The target is a DUF4232 domain-containing protein from Streptomyces.

Target sequence: MLLTATNTGSVPCNAYGAPYLRWDDGQAATTFLEASKPQAVLTLAPGESAYAGIMYQSADGSGSEGHTARALGVLFGNRAGDGSTGPSVRLTLPNGGVHTDSSAWVTYWQSRSEDALAW

Starting antibody Fv, numbered sequentially along each chain: VH: EVQLVESGGGLVQPGGSLRLSCAASGFTFSDYAMSWVRQAPGKGPEWVANIESATGSTHYVDSVKGRFTISRDNAKNSLYLQMNSLRAEDTAVYYCARLNSLTRSFMYWGQGTLVTVSS VL: DIQMTQSPSSLSASVGDRVTVTCRASEFGDILANWYQQKPGKAPKVLIYATSYLQSGVPSRFSGSGSGTDFTLTISSLQPEDFATYYCQQGWRLPFTFGQGTKLEIK

Folding the sequences together gives this model.
């Protein structure tokens, strides 16, 4: 699954780290794929996008606490990595929801969709 | 340039053993899941085994469980397949492949090594 | 296990033709199809991943589509170098499975 965040504003902004993801009303953020960490902070000009790849369940079904999630909460981290730059954004998941479990992970923000999908 | 080079194939009698090796280069080997995929003469490919990058978790097709062991040595950029109790139906070209853990595609393949199990 | 059934098993077509190969999964799920080309004596090579994404270096005449259980590989204008066997593959659930192949012959 590919997550896209677009700067719809009129000034450049930064995409720090990785998105903090919550499935429905889940308590824990989804694990980050550390190998995907870019060498530099992404700066998005107006109209530009950042991308994150989401692996939402293992192929063997071995993850614990699996459920069908209908919503995905996205929180944008601050520069320090200890908080957020704003409120969580709630997204409706496609096809009436997706089955997710404890094996899920998300890449750091990437400047290209191909890089977010390269894992 | 991603390169995967298999070795260790050959002719073996039923009940025998072989150890396949795959030398990887051109990418950070420890960042990627790896697979063995085999192809019997005149047939389509068959996935055999995976080994995850971070956890080292392994998975096998049912027909090889208990007989084959996938392993990796990240310091040597090498993937291995220990094949025990070989059967005639294990006769195939064995490919080392880099698995994309997000798309579950085999993005890069070696040239393969032939294993023939025959009396 | 999820079986991937390809159609047709073989196909003859002329240079410049539009060619489609289909693949059907035996079970419904969040299935994404990956597509591979294999020439005689060579390893398979990925063309399309995650149903519709074109691998780097693959000509734009190749495209993929589909959802649910039905997936399609399309070659918009067949070239002589496209003579090969084509495989679909699912990565939704272990064991990962391939279709039986579609052999494309060019006349």
């Amino acid at each position: 699954m590919l997550l896209t965040a677009t700067n719809t504003g009129s000034v450049p902004c930064n995409a720090y780290g990785a998105p903090y993801l919550r499935w429905d009303d889940g308590q824990a953020a989804t694990t980050f794929l550390e190998a995907s960490k870019p060498q530099a902070v992404l700066t998005l000009a107006p109209g530009e996008s950042a991308y994150a790849g989401i692996m939402y369940q293992s192929a063997d079904g071995s993850g614990s606490e699996g459920h069908t999630a209908r919503a995905l909460g996205v929180l944008f981290g601050n520069r320090a990595g200890d908080g957020s730059t704003g409120p969580s954004v709630r997204l409706t998941l496609p096809n009436g929801g997706v089955h997710t479990d404890s094996s899920a992970w998300v890449t750091y923000w990437q400047s290209r969709s191909e890089d977010a999908l390269a894992w | 340039e991603v390169q995967l080079v298999e070795s260790g194939g050959g002719l073996v009698q039923p009940g025998g053993s072989l150890r396949l090796s795959c030398a990887a280069s051109g990418f950070t080997f420890s960042d990627y899941a790896m697979s063995w995929v085999r192809q019997a003469p005149g047939k389509g490919p068959e996935w055999v085994a995976n080994i995850e990058s971070a956890t080292g978790s392994t998975h096998y097709v049912d027909s090889v469980k208990g007989r084959f062991t996938i392993s990796r040595d990240n310091a040597k950029n090498s993937l291995y397949l220990q094949m025990n109790s070989l059967r005639a139906e294990d006769t195939a070209v064995y490919y080392c492949a880099r698995l994309n853990s997000l798309t579950r595609s085999f993005m890069y393949w070696g040239q393969g090594t032939l294993v023939t199990v025959s009396s | 296990d999820i079986q991937m059934t390809q159609s047709p098993s073989s196909l003859s077509a002329s240079v410049g033709d539009r060619v489609t190969v289909t693949c059907r999964a035996s079970e419904f799920g969040d299935i994404l199809a990956n597509w591979y080309q294999q020439k005689p004596g060579k390893a398979p090579k990925v063309l399309i991943y995650a149903t519709s994404y074109l691998q780097s270096g693959v000509p734009s005449r190749f495209s993929g589509s589909g959802s649910g259980t039905d997936f399609t590989l399309t070659i918009s204008s067949l070239q002589p170098e496209d003579f090969a066997t084509y495989y679909c593959q699912q990565g939704w659930r272990l064991p990962f499975t391939f279709g039986q192949g579609t052999k494309l012959e060019i006349k």

The structures and binding effects described here may be plausible, but all are computed predictions rather than measurements.

The first design combines VH p.Asp31Thr/p.Ser101Thr with VL p.Phe96Val and is predicted to diminish binding sharply relative to the starting Fv. Originally, VH Asp31 rests against target Ala35, VH Ser101 makes a backbone-to-backbone hydrogen bond with target Trp119, and VL Phe96 covers target Ala59. Threonine may crowd that backbone pairing, and valine may fall short of Ala59. The variant cannot be placed reliably on the target, so these are only inferences.

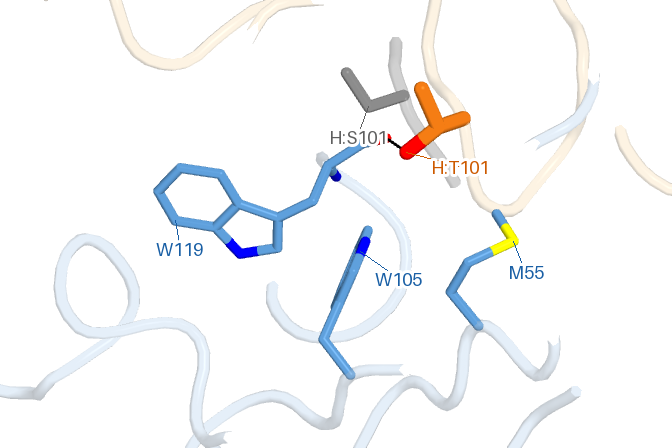
VH p.Ser101Thr, with the old side chain in gray, the new one in orange, and target Met55, Trp105 and Trp119 in blue. Only one of the repeated predictions is pictured each time, with dashes for its possible hydrogen bonds; the text follows the consensus of the predictions, so the two can differ.

Also made from the starting Fv, VL p.Asp30Ser/p.Tyr53Arg/p.Phe96Arg is predicted to destabilize the complex severely. VL Asp30 starts out hydrogen-bonded to target Tyr56, while VL Tyr53 and Phe96 lie against target Leu117 and Ala59, respectively. No dependable binding geometry emerges, but charged arginines seem poor replacements for rings that cover nonpolar side chains.

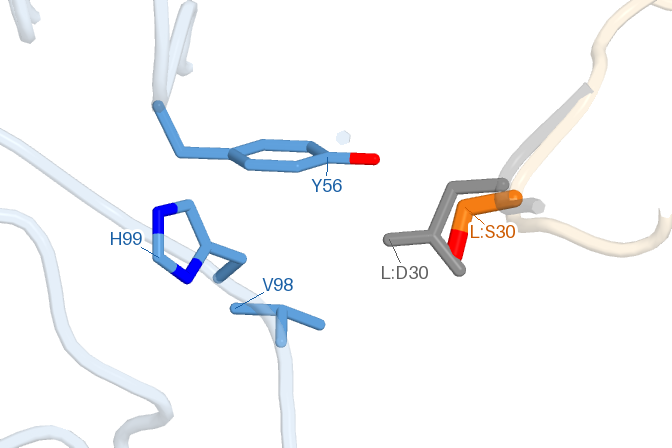
VL p.Asp30Ser, overlaid on the earlier design's pose, with target Tyr56, Val98 and His99.

VH p.Tyr32Arg/p.Arg104Trp with VL p.Arg93Leu is expected to hurt a great deal. In the starting Fv, VH Tyr32 leans on target Trp119, VH Arg104 hydrogen-bonds to the backbone of target Gln57, and VL Arg93 bonds to target Gln57 and the Ser58 backbone. Removing both arginines may leave that target loop short of polar partners, although the new contacts are uncertain.

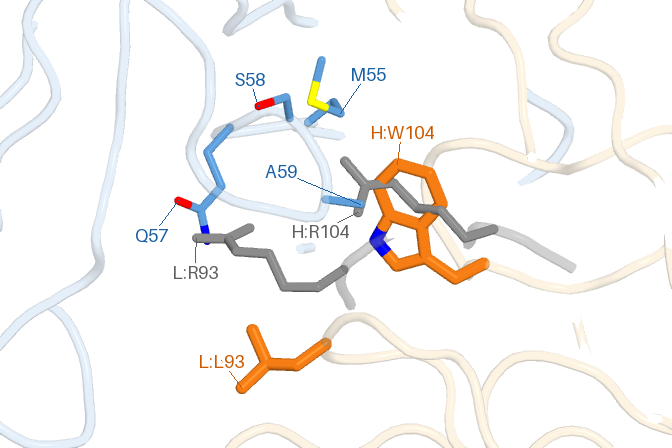
VH p.Arg104Trp and VL p.Arg93Leu beside target Met55, Gln57, Ser58 and Ala59.

VL p.Ser52Asn/p.Arg93Leu/p.Leu94Ala is predicted to boost binding greatly over the starting Fv. VL Leu93 gives up the arginine's hydrogen bonds and settles against target Asp60. VL Ala94 keeps the backbone hydrogen bond to target Ala59 and the contact with Asp60, though it loses leucine's packing against Ala59. VL position 52 has no consistent contact before or after.

Elsewhere, VH His59, Ser101 and Leu102 gain packing against target Ala59, Trp105 and Met55, respectively, while VH Arg104 loses its packing against target Ala59 and VL Tyr49 eases away from target Leu117. Smaller side chains in CDR-L3 may let the whole Fv seat better, but no single mutation can take the credit. All three carry forward in what is now the best design so far.

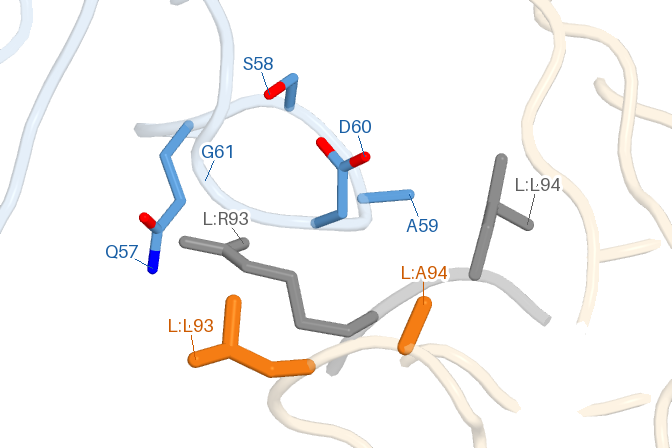
VL p.Arg93Leu/p.Leu94Ala along the target loop from Gln57 to Gly61.

On this new background, VH p.Asn100Gly/p.Ser101Thr with VL p.Trp92Met is predicted to impair binding heavily. VH Asn100 normally hydrogen-bonds to the backbone of target Leu117 and lies against Trp119, VH Ser101 meets target Trp105 and Trp119, and VL Trp92 only grazes the target loop around Gln57. The variant's placement is unresolved. Glycine probably removes useful contacts and loosens CDR-H3, while threonine adds a branch where space may be tight.

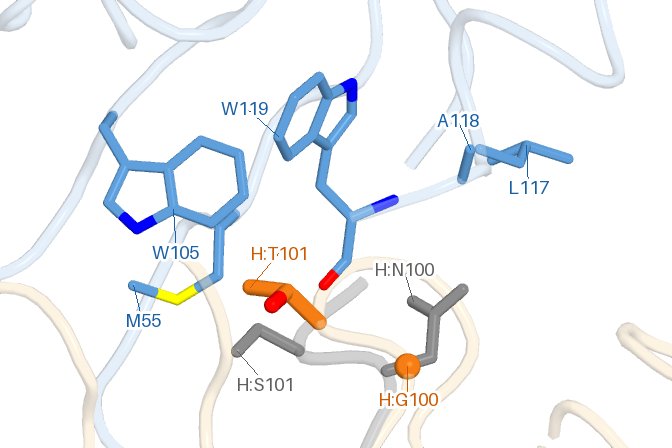
VH p.Asn100Gly/p.Ser101Thr, overlaid on the earlier design's pose, near target Trp105, Leu117 and Trp119.

VH p.Asp31Tyr/p.Asn100Ser/p.Leu102Asp is predicted to destabilize the complex greatly. In the best design so far, VH Leu102 nestles among target Gly53, Ile54, Met55, Trp105, Leu117 and Trp119, and burying a carboxylate there should be costly. Without a trustworthy structure, that cannot be separated from disturbing VH Asp31 at target Ala35 or VH Asn100 at target Leu117.

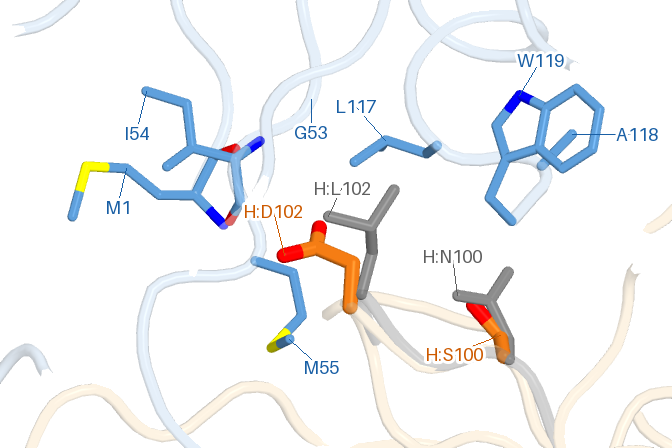
VH p.Asn100Ser/p.Leu102Asp, overlaid on the earlier design's pose, with target Gly53, Ile54, Met55, Leu117 and Trp119.

Pairing VH p.Tyr32His with VL p.Trp92Phe/p.Leu93Arg is expected to hurt badly. It shrinks the rings next to target Trp119 and Gln57 and puts arginine back where VL Leu93 meets target Asp60. Opposite charges might look attractive there, but no reliable arrangement emerges to support a salt bridge, and the cause of the drop stays open.

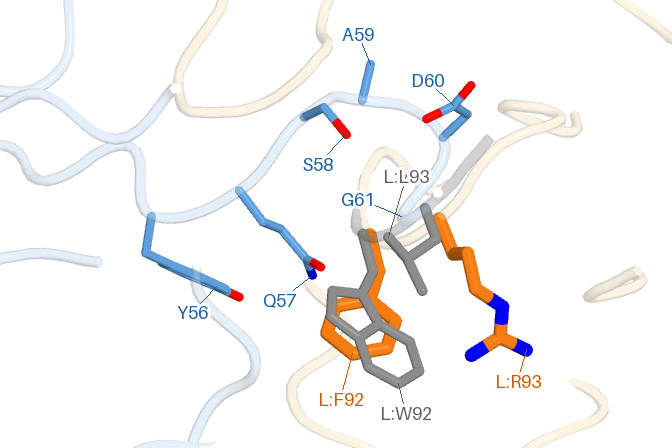
VL p.Trp92Phe/p.Leu93Arg beside the target loop from Tyr56 to Gly61.

With VH p.Tyr32Phe/p.Leu102Tyr/p.Thr103Tyr, the design is predicted to diminish binding steeply. VH Tyr32 loses its hydroxyl near target Trp119, and large rings replace both the closely surrounded VH Leu102 and VH Thr103, which just brushes target Leu117. Their new positions are uncertain, but the hydrophobic patch may simply lack room for them.

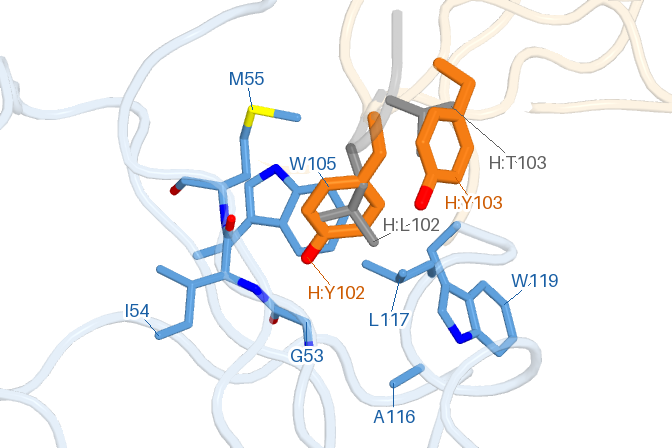
VH p.Leu102Tyr/p.Thr103Tyr among target Ile54, Met55, Trp105, Leu117 and Trp119.

VH p.Leu99Phe with VL p.Phe28Tyr/p.Asp30Trp is predicted to improve binding. By this stage VL Asp30 only skims target Tyr56, Asn95 and Val98. Tryptophan instead lies against target Pro94, Asn95 and Val98 and hydrogen-bonds to the Gly97 backbone, a good use of its broad ring and NH donor.

VL Tyr28 touches target Asn95 more lightly than phenylalanine does, and VH position 99 remains at the fringe of target Trp119. The tryptophan is thus the likeliest contributor, though it is not tested alone. All three mutations join the best design so far.

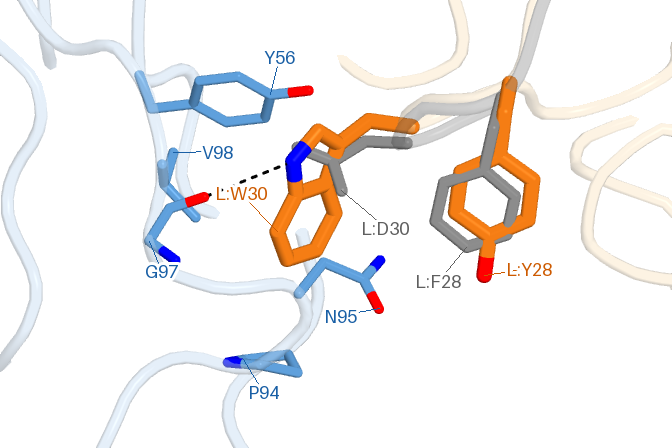
VL p.Phe28Tyr/p.Asp30Trp with target Tyr56, Pro94, Asn95, Gly97 and Val98.

Against that updated design, VL p.Gly29Glu/p.Ala94Leu/p.Phe96Pro is predicted to impair binding severely. Beforehand, VL Gly29 sits at the edge of target Asn95, VL Ala94 fits against target Ala59 and Asp60, and VL Phe96 also meets Ala59. The variant has no well-defined pose. Proline and the returning leucine could both disturb the backbone hydrogen bond between CDR-L3 and target Ala59.

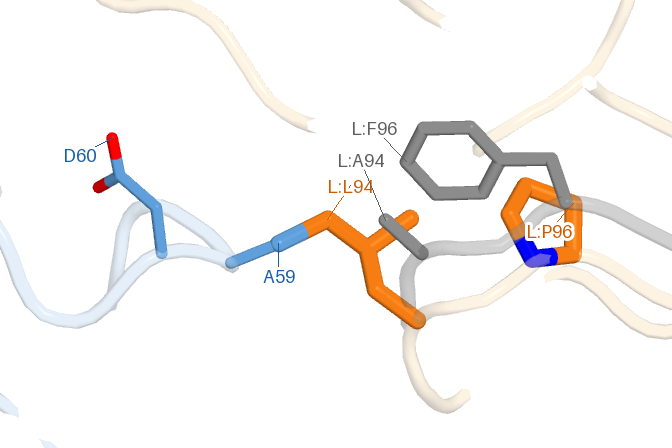
VL p.Ala94Leu/p.Phe96Pro next to target Ala59 and Asp60.

Combining VH p.Ser101Tyr with VL p.Leu93Asn/p.Ala94His is expected to hurt considerably. VH Ser101 and VL Ala94 are small residues whose backbones pair with target Trp119 and Ala59, and VL Leu93 rests on target Asp60. Bulky rings plausibly block such a close approach, though the resulting contacts cannot be established.

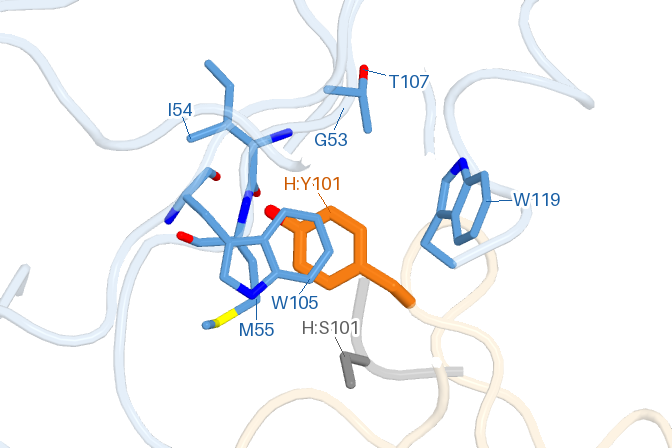
VH p.Ser101Tyr, overlaid on the earlier design's pose, near target Met55, Trp105, Thr107 and Trp119.

VH p.Tyr32Arg/p.Ala54Lys with VL p.Phe96Tyr is predicted to destabilize the complex markedly. VH Arg32 stays against target Trp119 and adds a hydrogen bond to the Ala118 backbone, and VH Lys54 just reaches target Glu34 from a position with no regular contact before. However, VL Tyr96 retains only a glancing contact with target Ala59, and VH Arg104 loses a hydrogen bond to that residue's backbone. The looser hold on Ala59 appears to outweigh the new polar contact.

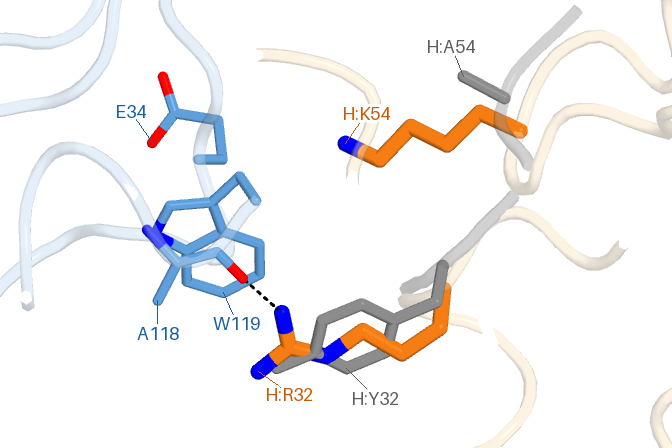
VH p.Tyr32Arg/p.Ala54Lys with target Glu34, Ala118 and Trp119.

Next, VH p.Ser101Ile/p.Leu102Tyr with VL p.Leu93Thr is predicted to diminish binding greatly. The VH mutations enlarge residues already in contact with target Trp105 and Trp119, while the VL mutation shortens the side chain against target Asp60. No credible docking results, but crowding would fit both designs that put tyrosine at VH position 102.

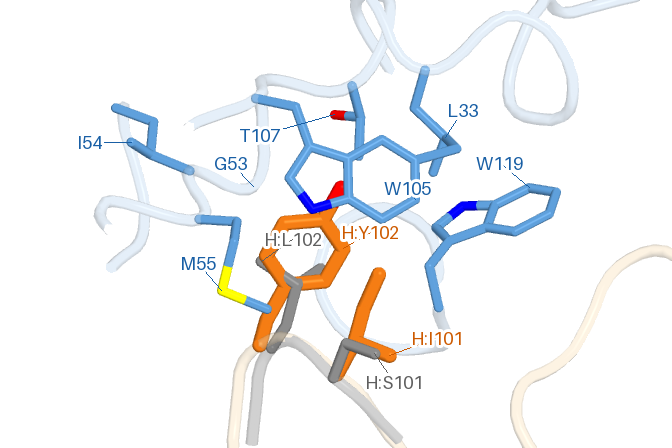
VH p.Ser101Ile/p.Leu102Tyr among target Gly53, Ile54, Met55, Trp105 and Trp119.

VH p.Phe99Gly/p.Thr103Gln plus VL p.Tyr49Trp is expected to hurt substantially. In the best design so far, VH Thr103 sits against target Leu117, while VH Phe99 only brushes target Trp119 and VL Tyr49 skims target Glu114 and Leu117. The new geometry is unclear. Glycine may remove support from the base of CDR-H3, and the larger side chains may compete for space around Leu117.

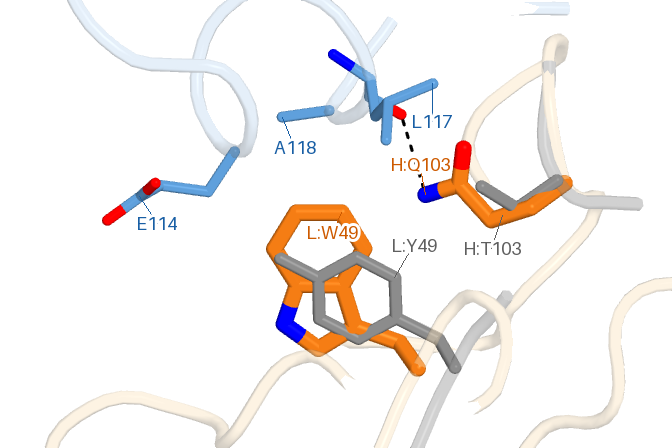
VL p.Tyr49Trp and VH p.Thr103Gln beside target Glu114, Leu117 and Ala118.

Introducing VH p.Asp31Gln/p.Ser101Tyr with VL p.Tyr49Gly is predicted to impair binding sharply. It changes the residue against target Ala35, puts a ring where serine meets target Trp105, and deletes a framework side chain near target Leu117. The complex cannot be modelled with confidence. Every larger residue tried at VH position 101 accompanies a steep drop, which suggests limited room, although each comes with other mutations.

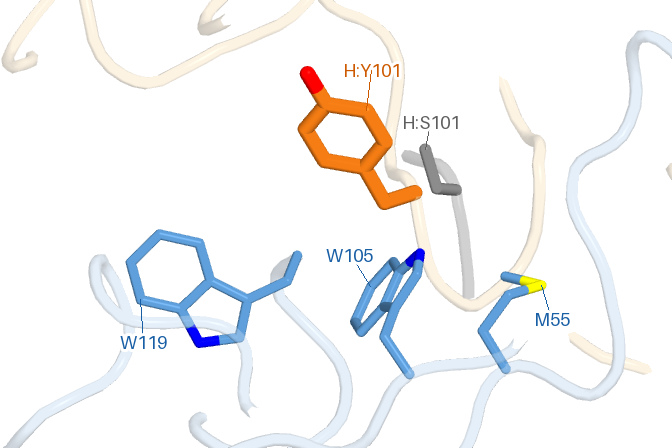
VH p.Ser101Tyr with target Met55, Trp105 and Trp119.

VH p.Glu52Ile with VL p.Trp92Phe/p.Ala94Val is predicted to destabilize the complex severely. VH Glu52 and VL Trp92 lie at the margin of target Ala59, whereas VL Ala94 hydrogen-bonds directly to its backbone. With no settled pose to inspect, one possibility is that branched valine obstructs that bond, and another is that VL Trp92 helps shape its own loop.

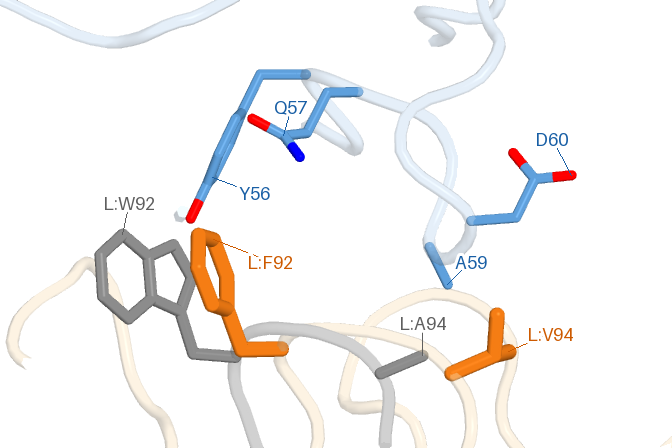
VL p.Trp92Phe/p.Ala94Val near target Tyr56, Gln57, Ala59 and Asp60.

The best design overall carries VH p.Leu99Phe and VL p.Phe28Tyr/p.Asp30Trp/p.Ser52Asn/p.Arg93Leu/p.Leu94Ala. Together these mutations are predicted to improve binding greatly over the starting Fv, with a confidently modelled interface.

Final sequences: VH: EVQLVESGGGLVQPGGSLRLSCAASGFTFSDYAMSWVRQAPGKGPEWVANIESATGSTHYVDSVKGRFTISRDNAKNSLYLQMNSLRAEDTAVYYCARFNSLTRSFMYWGQGTLVTVSS VL: DIQMTQSPSSLSASVGDRVTVTCRASEYGWILANWYQQKPGKAPKVLIYATNYLQSGVPSRFSGSGSGTDFTLTISSLQPEDFATYYCQQGWLAPFTFGQGTKLEIK

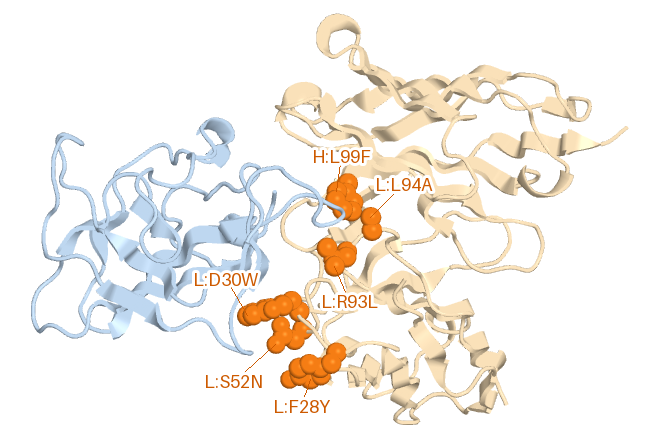
The whole final complex, with the target in pale blue, the binder in pale orange and the side chains that differ from the start as orange spheres.

For this target, the predictions favor a CDR-H3 that fits closely into the hydrophobic patch around target Met55, Trp105, Leu117 and Trp119. That means asparagine at VH 100 to bond with the target backbone, a small serine at VH 101, an aliphatic leucine at VH 102 and a compact threonine at VH 103. Around them, VH Tyr32 lies against target Trp119, VH Asp31 against target Ala35, and VL Tyr53 against target Ser113, Glu114 and Leu117.

At the target loop from Gln57 to Asp60, they favor VL Leu93 beside a small VL Ala94, with VL Phe96 and VH His59 supplying packing and VH Arg104 bonding to the target backbone. Near target Pro94 to Val98, they favor a broad aromatic with a hydrogen-bond donor, as VL Trp30 provides.

They disfavor added bulk at VH 101 or VL 94, aspartate or tyrosine at VH 102, glycine at VH 99 or 100, and every replacement tried for VL Phe96. Because the mutations always come in groups, these preferences are inferences, best supported where different substitutions at one position point the same way.